A leucine on a beta strand lay at the centre of the site on the target, an ATP-binding protein from Actinomycetes, within reach of both the heavy chain (HC) and light chain (LC) of an antibody Fv. All structures and binding outcomes here were computed, not measured.

Target sequence: MEVKIGVTDSSRELVISSAQTPDEVEKLVTTALSQGSDQPGLLSLTDEKGRRFLVQTAKIAYVEIGIADSRRVGFGIGSDAATGAS

Starting Fv: VH: QVQLVQSGGGVVQPRRSLRLSCAASGFTFSDYLMHWVRQAPGKGLEWVAVIWLGNDGKYYADSVKGRFTVSRDNSKNTLYLQMNSLRAEDTSVYYCARDNQELEGVVVVDSGFGTWGQGTLVTVSS VL: QPVLTQPPSASGSPGQRVTISCSGSSSNDIIDVVNWYQQLPGTAPKLLIYSNSERASGVPDRFSGSKSGTSASLAISGLQSEDEAVYYCAALDPLRGAEVVFGGGTKLTVL

Computed backbone of the complex, before any changes:
């Protein structure tokens, strides 16, 4: 499933294809955001290809978890409209 | 050519302070995460600290928290380690090392420590 | 804190293949991205393998890295006398994110 991370002061949106469940990713995000004040918080996520991404929590504007529409995964409504083209 | 040249080591008494320097050349120093790694005589490698590009990006091993401060001066291409309240167990060769780039607040971990300084001996002895 | 365990020593004769293991003490997390370093006596460490299996620039193809589950391996084929060194595995601590953990090192002797 897809995880999107908005980075503050940047037009960049980080998109990660995670093999973890939405609940597992939410726990990682929550844990990173709740890290103590003796060191800055850090979010660490690994994509399906094994690439590790590090983002300081102070630079995270938002995290969007599990945005994939089940209809889009199921080849749904958009496909019917697109196949009508000449 | 990518190079890290270290200075600032020596023999100091316990509870005293010392600052290590690591001068970088051959790459855009300000784009890279930088680390300190130490090695006690006859022992293995121990990670000490990392500094990211911003002032808020400093992380330390538990063994040095509150006593050591990592810093950088990007205008001088120089990494520093300020070591306060030194103890006998801090006796080590200290290495600086270059890590991955940080790009727009994100680090993709796709390399290891590919460039190391030559090492600087710090001996804490009474 | 996760611990990376390596055998303290290994040995082989010239031309043989030697494998050095690296395993995490925590069952749930450590062997995700592993790097390997060679340290010759009196010198700084040198990167051999990054991202589990990628050879660093200038490293001969007789050095190879692999990962299986919670353990990683460095293999050296066609062993040569100049391979006598201490070898360290390293991994990023997934719980702390920024901390690098080194194994205890394996002293390789070429007989």
């Amino acid at each position: 499933m897809e995880v999107k991370i908005g980075v503050t002061d940047s037009s960049r949106e980080l998109v990660i294809s995670s093999a973890q469940t939405p609940d597992e990713v939410e726990k990682l995000v929550t844990t990173a955001l709740s890290q103590g004040s003796d060191q800055p918080g850090l979010l660490s996520l690994t994509d399906e290809k094994g690439r590790r991404f590090l983002v300081q929590t102070a630079k995270i504007a938002y995290v969007e978890i599990g945005i994939a529409d089940s209809r889009r995964v199921g080849f749904g409504i958009g496909s019917d409209a697109a196949t009508g083209a000449s | 050519q990518v190079q890290l040249v270290q200075s600032g080591g020596g023999v100091v008494q316990p509870r005293r302070s010392l600052r290590l320097s690591c001068a970088a050349s051959g790459f855009t120093f300000s784009d890279y995460l930088m680390h300190w790694v130490r090695q006690a005589p006859g022992k293995g490698l121990e990670w000490v600290a990392v500094i990211w590009l911003g002032n808020d990006g400093k992380y330390y091993a538990d063994s040095v928290k509150g006593r050591f401060t990592v810093s950088r001066d990007n205008s001088k291409n120089t990494l520093y380690l300020q070591m306060n309240s030194l103890r006998a167990e801090d006796t080590s060769v200290y290495y600086c090392a270059r890590d991955n780039q940080e790009l727009e607040g994100v680090v993709v971990v796709d390399s290891g420590f590919g460039t190391w300084g030559q090492g600087t001996l710090v001996t804490v002895s009474s | 804190q996760p611990v990376l365990t390596q055998p303290p020593s290994a040995s082989g004769s010239p031309g043989q293949r030697v494998t050095i293991s690296c395993s995490g003490s925590s069952s749930n997390d450590i062997i995700d991205v592993v790097n390997w370093y060679q340290q010759l006596p009196g010198t700084a460490p040198k990167l051999l393998i990054y991202s589990n299996s990628e050879r660093a620039s200038g490293v001969p193809d007789r050095f190879s890295g692999s990962k299986s589950g919670t353990s990683a391996s460095l293999a050296i084929s066609g062993l040569q006398s100049e391979d006598e060194a201490v070898y360290y595995c390293a991994a990023l601590d997934p719980l702390r994110g920024a901390e690098v953990v080194f194994g205890g090192g394996t002293k390789l002797t070429v007989l």

Numbering is sequential along each chain, and residues without HC or LC belong to the target. The central leucine, Leu54, met HC Trp52, the HC CDR3 loop and LC Leu92. The starting Fv served as the first lead.

The first variant had aspartate in place of HC Tyr59, which lay against Gln39, Pro40 and Leu42, and proline in place of HC Glu102, which had no lasting contact. It ranked far lower than the start and could not be placed reliably. Either the lost ring or a loop constrained by proline may have been responsible.

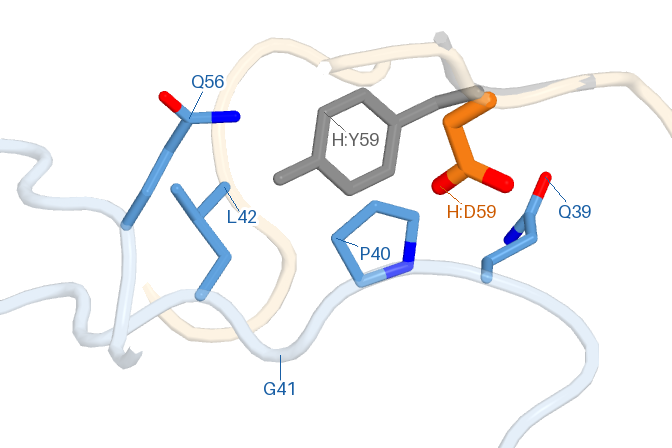
Aspartate (orange) in place of HC Tyr59 (gray), overlaid on the earlier pose, with target Gln39, Pro40 and Leu42 in blue. In every panel, a dashed line is a polar contact in that particular model; the description keeps to bonds found in a majority of the models.

Serine in place of the same HC Tyr59 came with alanine in place of LC Leu95, which grazed Gln35. The modelled interface deteriorated. The serine only brushed Pro40, the alanine made no stable contact, and HC Tyr60 lost its backbone hydrogen bond to Gln39, although HC Val108 gained Arg51. The smaller side chains probably covered too little surface.

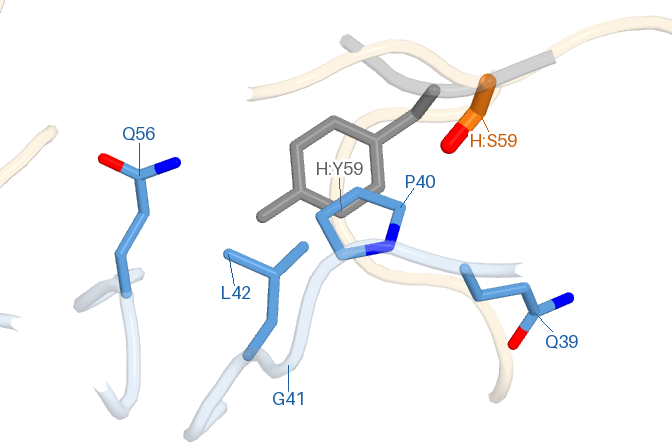
Serine in place of HC Tyr59, with Gln39, Pro40 and Leu42.

Phenylalanine in place of HC Leu103, which skimmed Arg12, accompanied tryptophan in place of LC Val33, which skimmed Gly50 and Arg52. This pair scored below the current lead. The phenylalanine found no steady partner, while the tryptophan covered Thr46, Gly50 and Arg52, so added contact did not guarantee improvement.

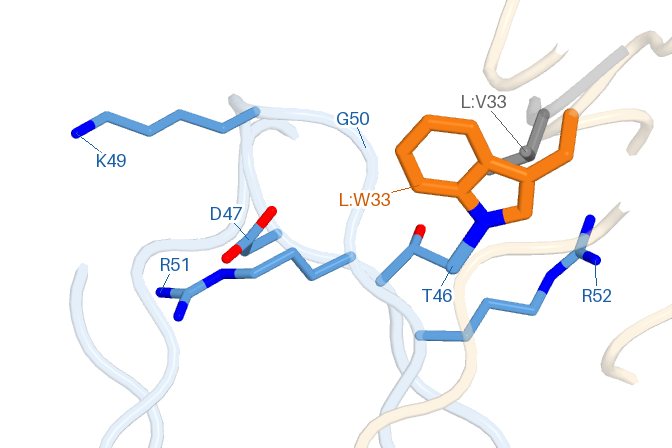
Tryptophan in place of LC Val33 near Thr46, Gly50 and Arg52, with the old binder overlaid on the new pose.

Arginine in place of HC Tyr59, alone, put a positive charge where the ring had covered Pro40 and Leu42. It was predicted to diminish binding sharply, and no dependable pose emerged. A flexible, charged side chain probably suited this largely nonpolar patch poorly.

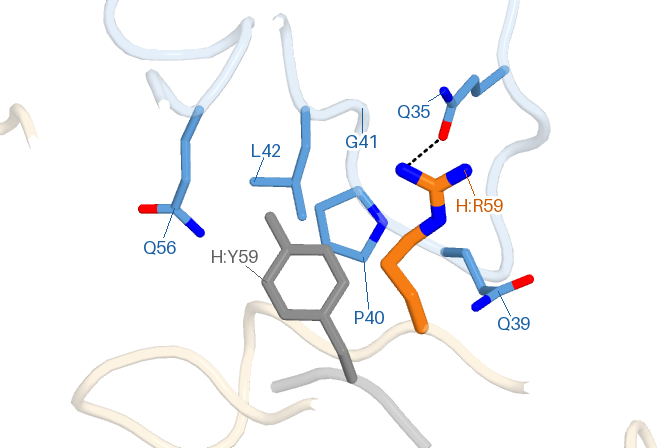
Arginine in place of HC Tyr59, with Gln39, Pro40 and Leu42.

Valine in place of LC Ala98 enlarged a residue that just reached Leu42. The variant ranked lower. The valine rested against Leu42, so the contacts offered no clear explanation.

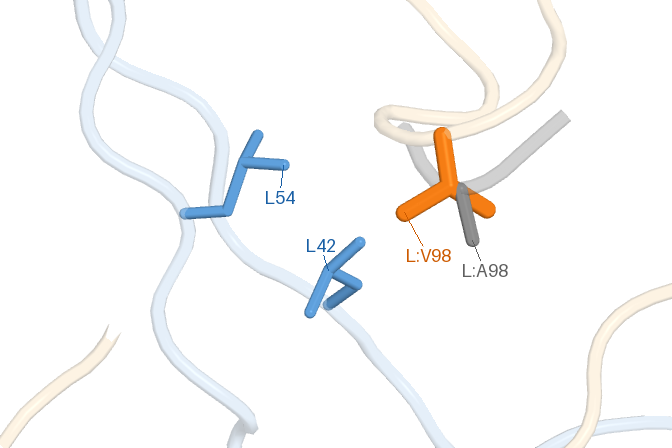
Valine in place of LC Ala98, with Leu42 and Leu54.

Phenylalanine in place of HC Tyr59 removed the hydroxyl from the ring over Pro40, alongside threonine in place of the noncontacting HC Glu102. The result scored below the current lead. The ring still met Gln39, Pro40 and Leu42, and the threonine stayed unengaged. The hydroxyl may therefore have mattered, though its effect was not isolated.

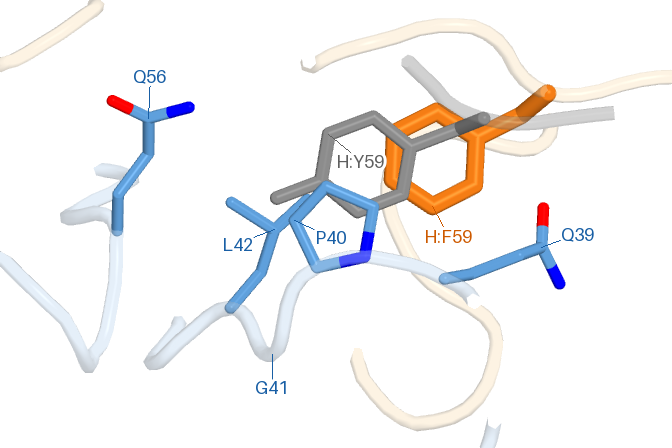
Phenylalanine in place of HC Tyr59, with Gln39, Pro40 and Leu42.

Next came tyrosine in place of HC Asp56, which brushed Pro40 and Gln56, and aspartate in place of LC Leu92, which leaned on Arg52 and Leu54. The modelled interface deteriorated. The tyrosine reached Gln56 and Lys59, and LC Leu95 gained Thr31, but the aspartate kept only Arg52. Losing nonpolar cover on Leu54 may have outweighed the gains.

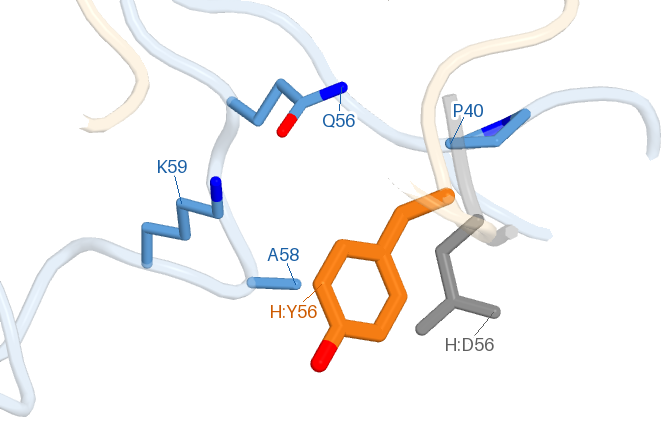
Tyrosine in place of HC Asp56, with Pro40, Gln56 and Lys59.

Aspartate in place of HC Trp52 exchanged a ring that spanned Leu42, Leu54 and Gln56. This variant ranked far lower, with no trustworthy placement. A small carboxylate presumably could not replace a broad aromatic face over the leucines.

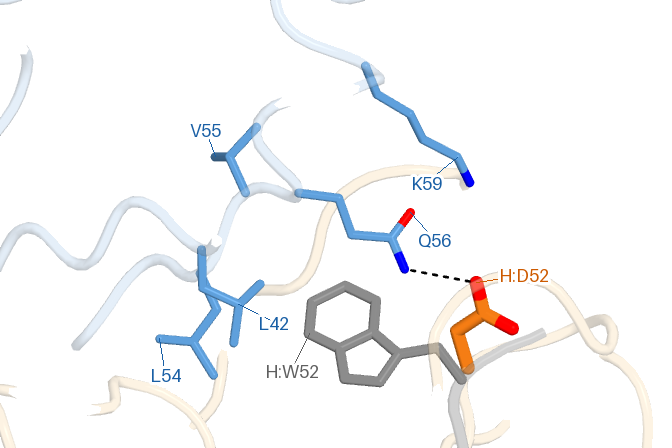
Aspartate in place of HC Trp52, with Leu42, Leu54 and Gln56.

Asparagine in place of HC Val106, which touched Val7 and Val55, was paired with leucine in place of HC Phe113, which had no steady contact. Together they were predicted to boost binding, and this became the current lead. The asparagine met Val7 and Lys59 and hydrogen-bonded to the Thr8 backbone, while HC Val107 gained Val7 and the leucine remained unengaged. An amide satisfying exposed backbone was a plausible reason, though neither mutation was tested alone.

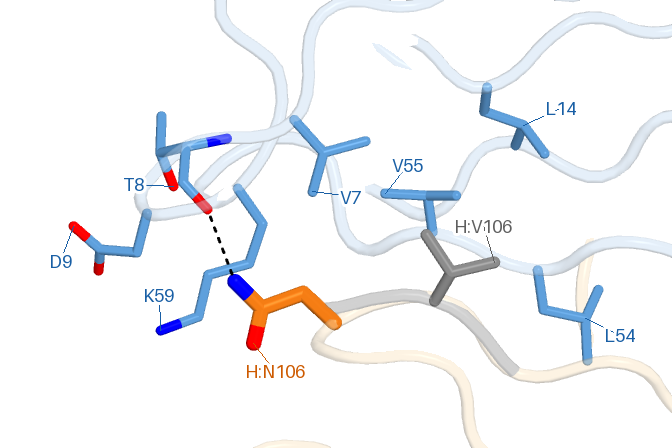
Asparagine in place of HC Val106, with Val7, Thr8 and Lys59.

Serine in place of HC Gly57, which grazed Pro40 and Gln56, came with arginine in place of the noncontacting HC Gly112. The modelled interface improved, and both were carried forward. The serine hydrogen-bonded to Gln56, while the arginine found no steady partner. Elsewhere, HC Glu104 formed a salt bridge with Arg51, HC Asp110 met Arg51 and bonded to the Arg52 backbone, and LC Leu95 left Lys27. The benefit may have come from the new hydroxyl, a resettled HC CDR3, or both.

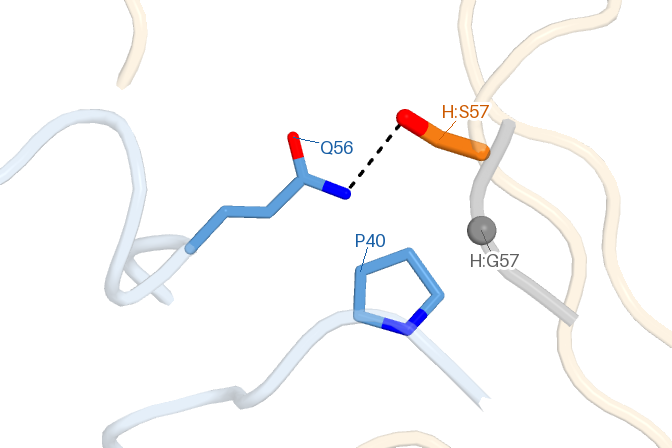
Serine in place of HC Gly57, with Pro40 and Gln56.

Valine in place of LC Pro94 changed a residue in faint contact with Ser44 and Arg52. It scored far below the current lead. The valine reached Leu28, but the HC Glu104 salt bridge and the HC Asp110 bond to the Arg52 backbone disappeared. Proline's rigidity may have supported the fit of both chains.

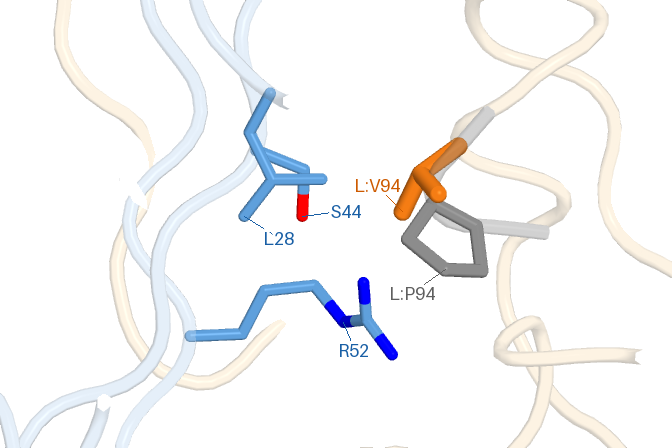
Valine in place of LC Pro94, with Leu28, Ser44 and Arg52.

Valine in place of LC Pro94 was then combined with asparagine in place of LC Glu99, which lacked steady contact. The combination ranked far lower. The valine merely brushed Ser44, and the asparagine stayed unengaged. HC Glu104 traded Arg51 for Ser10, HC Val107 lost Phe53 and LC Leu95 lost Thr31, again suggesting a structural role for proline.

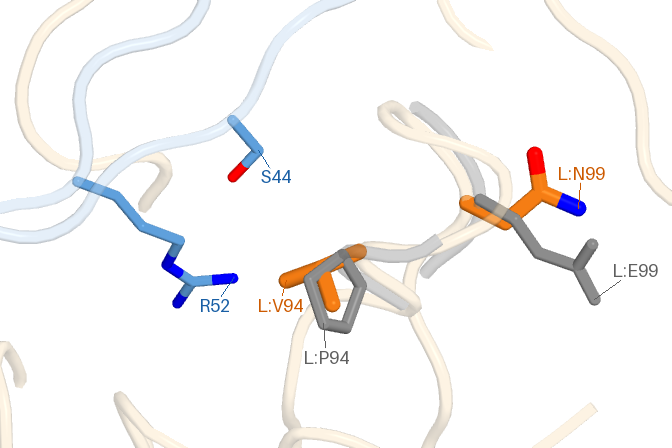
Valine in place of LC Pro94 and asparagine in place of LC Glu99, with Ser44 and Arg52.

Another variant put tyrosine in place of both HC Val108, by then backbone-paired with Leu54, and LC Leu95, which touched Thr31 and bonded through its backbone to Gln35. The modelled interface deteriorated severely. Those contacts persisted and LC Tyr95 added Leu28, but HC Glu104 and HC Asp110 lost Arg51, and LC Val33 lost Thr46. Extra bulk possibly displaced the neighbours.

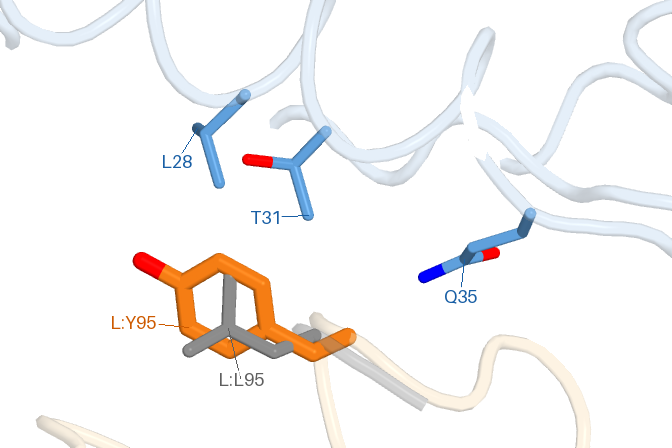
Tyrosine in place of LC Leu95, with Leu28, Thr31 and Gln35.

Phenylalanine in place of HC Lys58, which skimmed Gln39 and Pro40, accompanied aspartate in place of LC Ser51, which skimmed Gly50. The pair was predicted to diminish binding greatly. No reliable pose remained, and such light original contacts did not explain why.

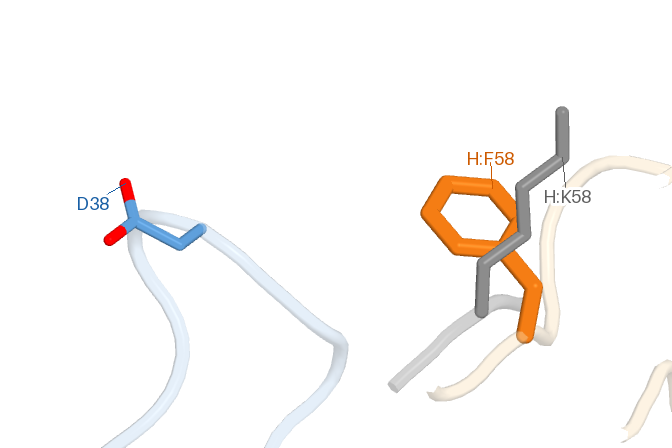
Phenylalanine in place of HC Lys58, with Asp38.

Tryptophan in place of LC Val100 altered a position without steady target contact. The variant ranked higher and became the current lead. The tryptophan made no lasting contact either, yet HC Asn55 gained a hydrogen bond to Gln56, and the LC Leu92 backbone gained one to Arg52. The ring perhaps acted indirectly, by positioning the loops.

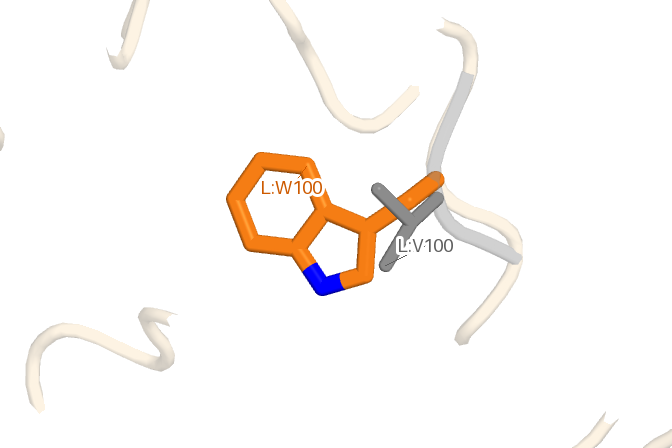
Tryptophan in place of LC Val100, with no target residue near enough to draw.

Tryptophan in place of HC Asn106 exchanged the amide bonded to the Thr8 backbone. This scored far below the current lead. The new residue contacted Val7, Leu14, Val55 and Lys59 and paired with the Gln56 backbone. However, HC Asn55 and HC Tyr59 lost their hydrogen bonds to Gln56, and HC Lys65 its salt bridge with Asp38. Accommodating the ring probably shifted the Fv away from these partners.

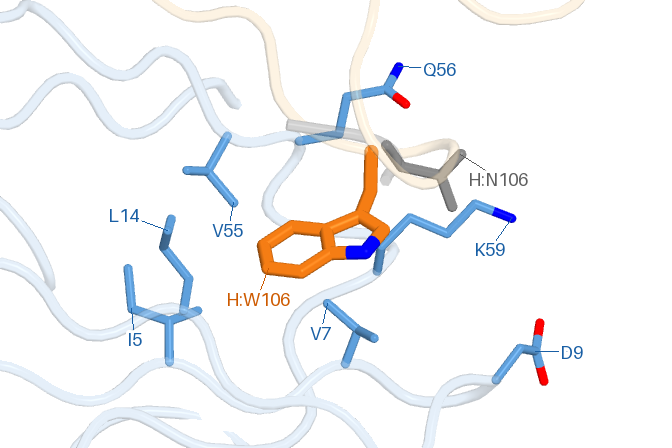
Tryptophan in place of HC Asn106, with Val7, Leu14, Val55 and Lys59.

Glycine in place of HC Asn106, the partner of Thr8, came with threonine in place of LC Val33, which rested on Thr46, Gly50 and Arg52. The variant ranked far lower. The glycine bonded to the Gln56 backbone and the threonine to that of Gly50. Despite new packing elsewhere, HC Asn55 and HC Tyr59 lost their bonds to Gln56, and the latter also its bond to Pro40. The echo of the tryptophan result suggested that asparagine helped align the loop, though the threonine may have contributed.

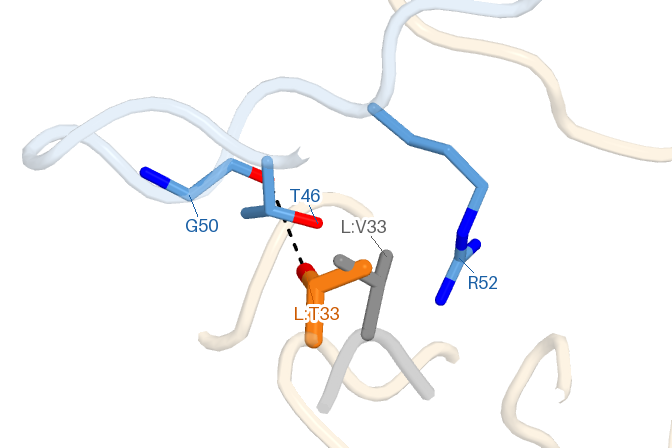
Threonine in place of LC Val33, with Thr46, Gly50 and Arg52.

Tyrosine in place of LC Leu95, which lay on the helix at Lys27, Leu28 and Thr31, was also tried alone. It scored about level with the current lead and was not kept. The tyrosine retained those contacts and added a backbone bond to Gln35, while LC Leu92 lost its bond to Arg52. This tolerance pointed to HC Tyr108 as the likelier problem in the earlier pair, although the lead had since changed.

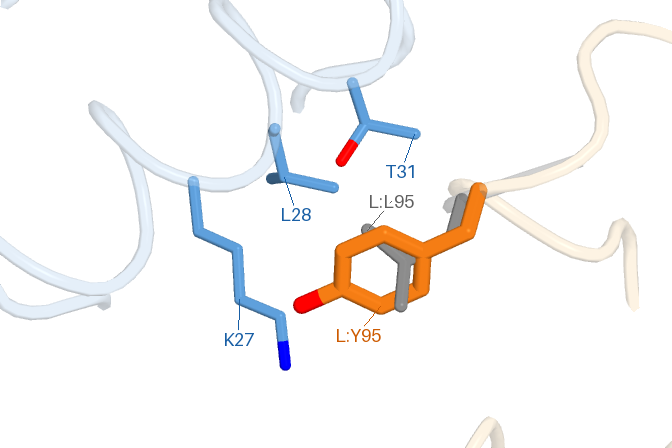
Tyrosine in place of LC Leu95, with Lys27, Leu28 and Thr31.

The best design carried HC Ser57, HC Asn106, HC Arg112, HC Leu113 and LC Trp100. It ranked far higher than the start, with a confidently predicted interface.

Final Fv: VH: QVQLVQSGGGVVQPRRSLRLSCAASGFTFSDYLMHWVRQAPGKGLEWVAVIWLGNDSKYYADSVKGRFTVSRDNSKNTLYLQMNSLRAEDTSVYYCARDNQELEGNVVVDSRLGTWGQGTLVTVSS VL: QPVLTQPPSASGSPGQRVTISCSGSSSNDIIDVVNWYQQLPGTAPKLLIYSNSERASGVPDRFSGSKSGTSASLAISGLQSEDEAVYYCAALDPLRGAEWVFGGGTKLTVL

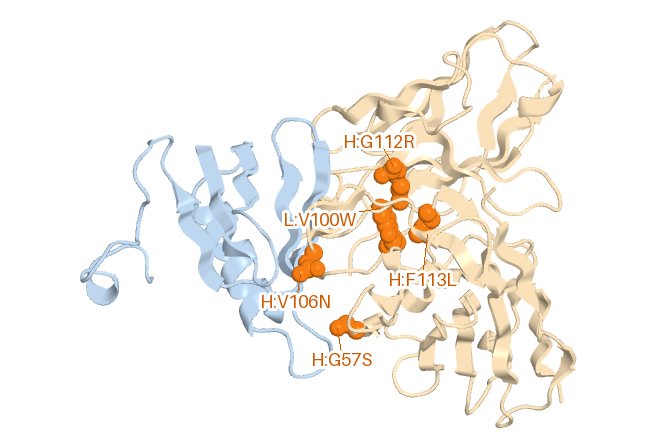
The final complex, with the target pale blue, the binder pale orange and the changed side chains as orange spheres.

The predictions favoured aromatic cover over Pro40, Leu42 and Leu54 from HC Trp52 and HC Tyr59, with HC Asn55, HC Ser57 and HC Tyr59 offering hydrogen bonds to Gln56. They favoured an HC CDR3 running along the target strand, with an amide at HC 106 for Thr8, compact nonpolar residues at HC 107 to 109, and backbone pairing to Arg52 and Leu54. Complementary charges joined HC Lys65 to Asp38, HC Glu104 to Arg51 and LC Asp32 to Arg52.

In the light chain, the models preferred proline at LC 94 and tryptophan at LC 100, and accepted leucine or tyrosine at LC 95 against the helix. They argued against charged or small residues at the aromatic positions, replacing HC Asn106, and bulk that gained local contact at the expense of established polar bonds.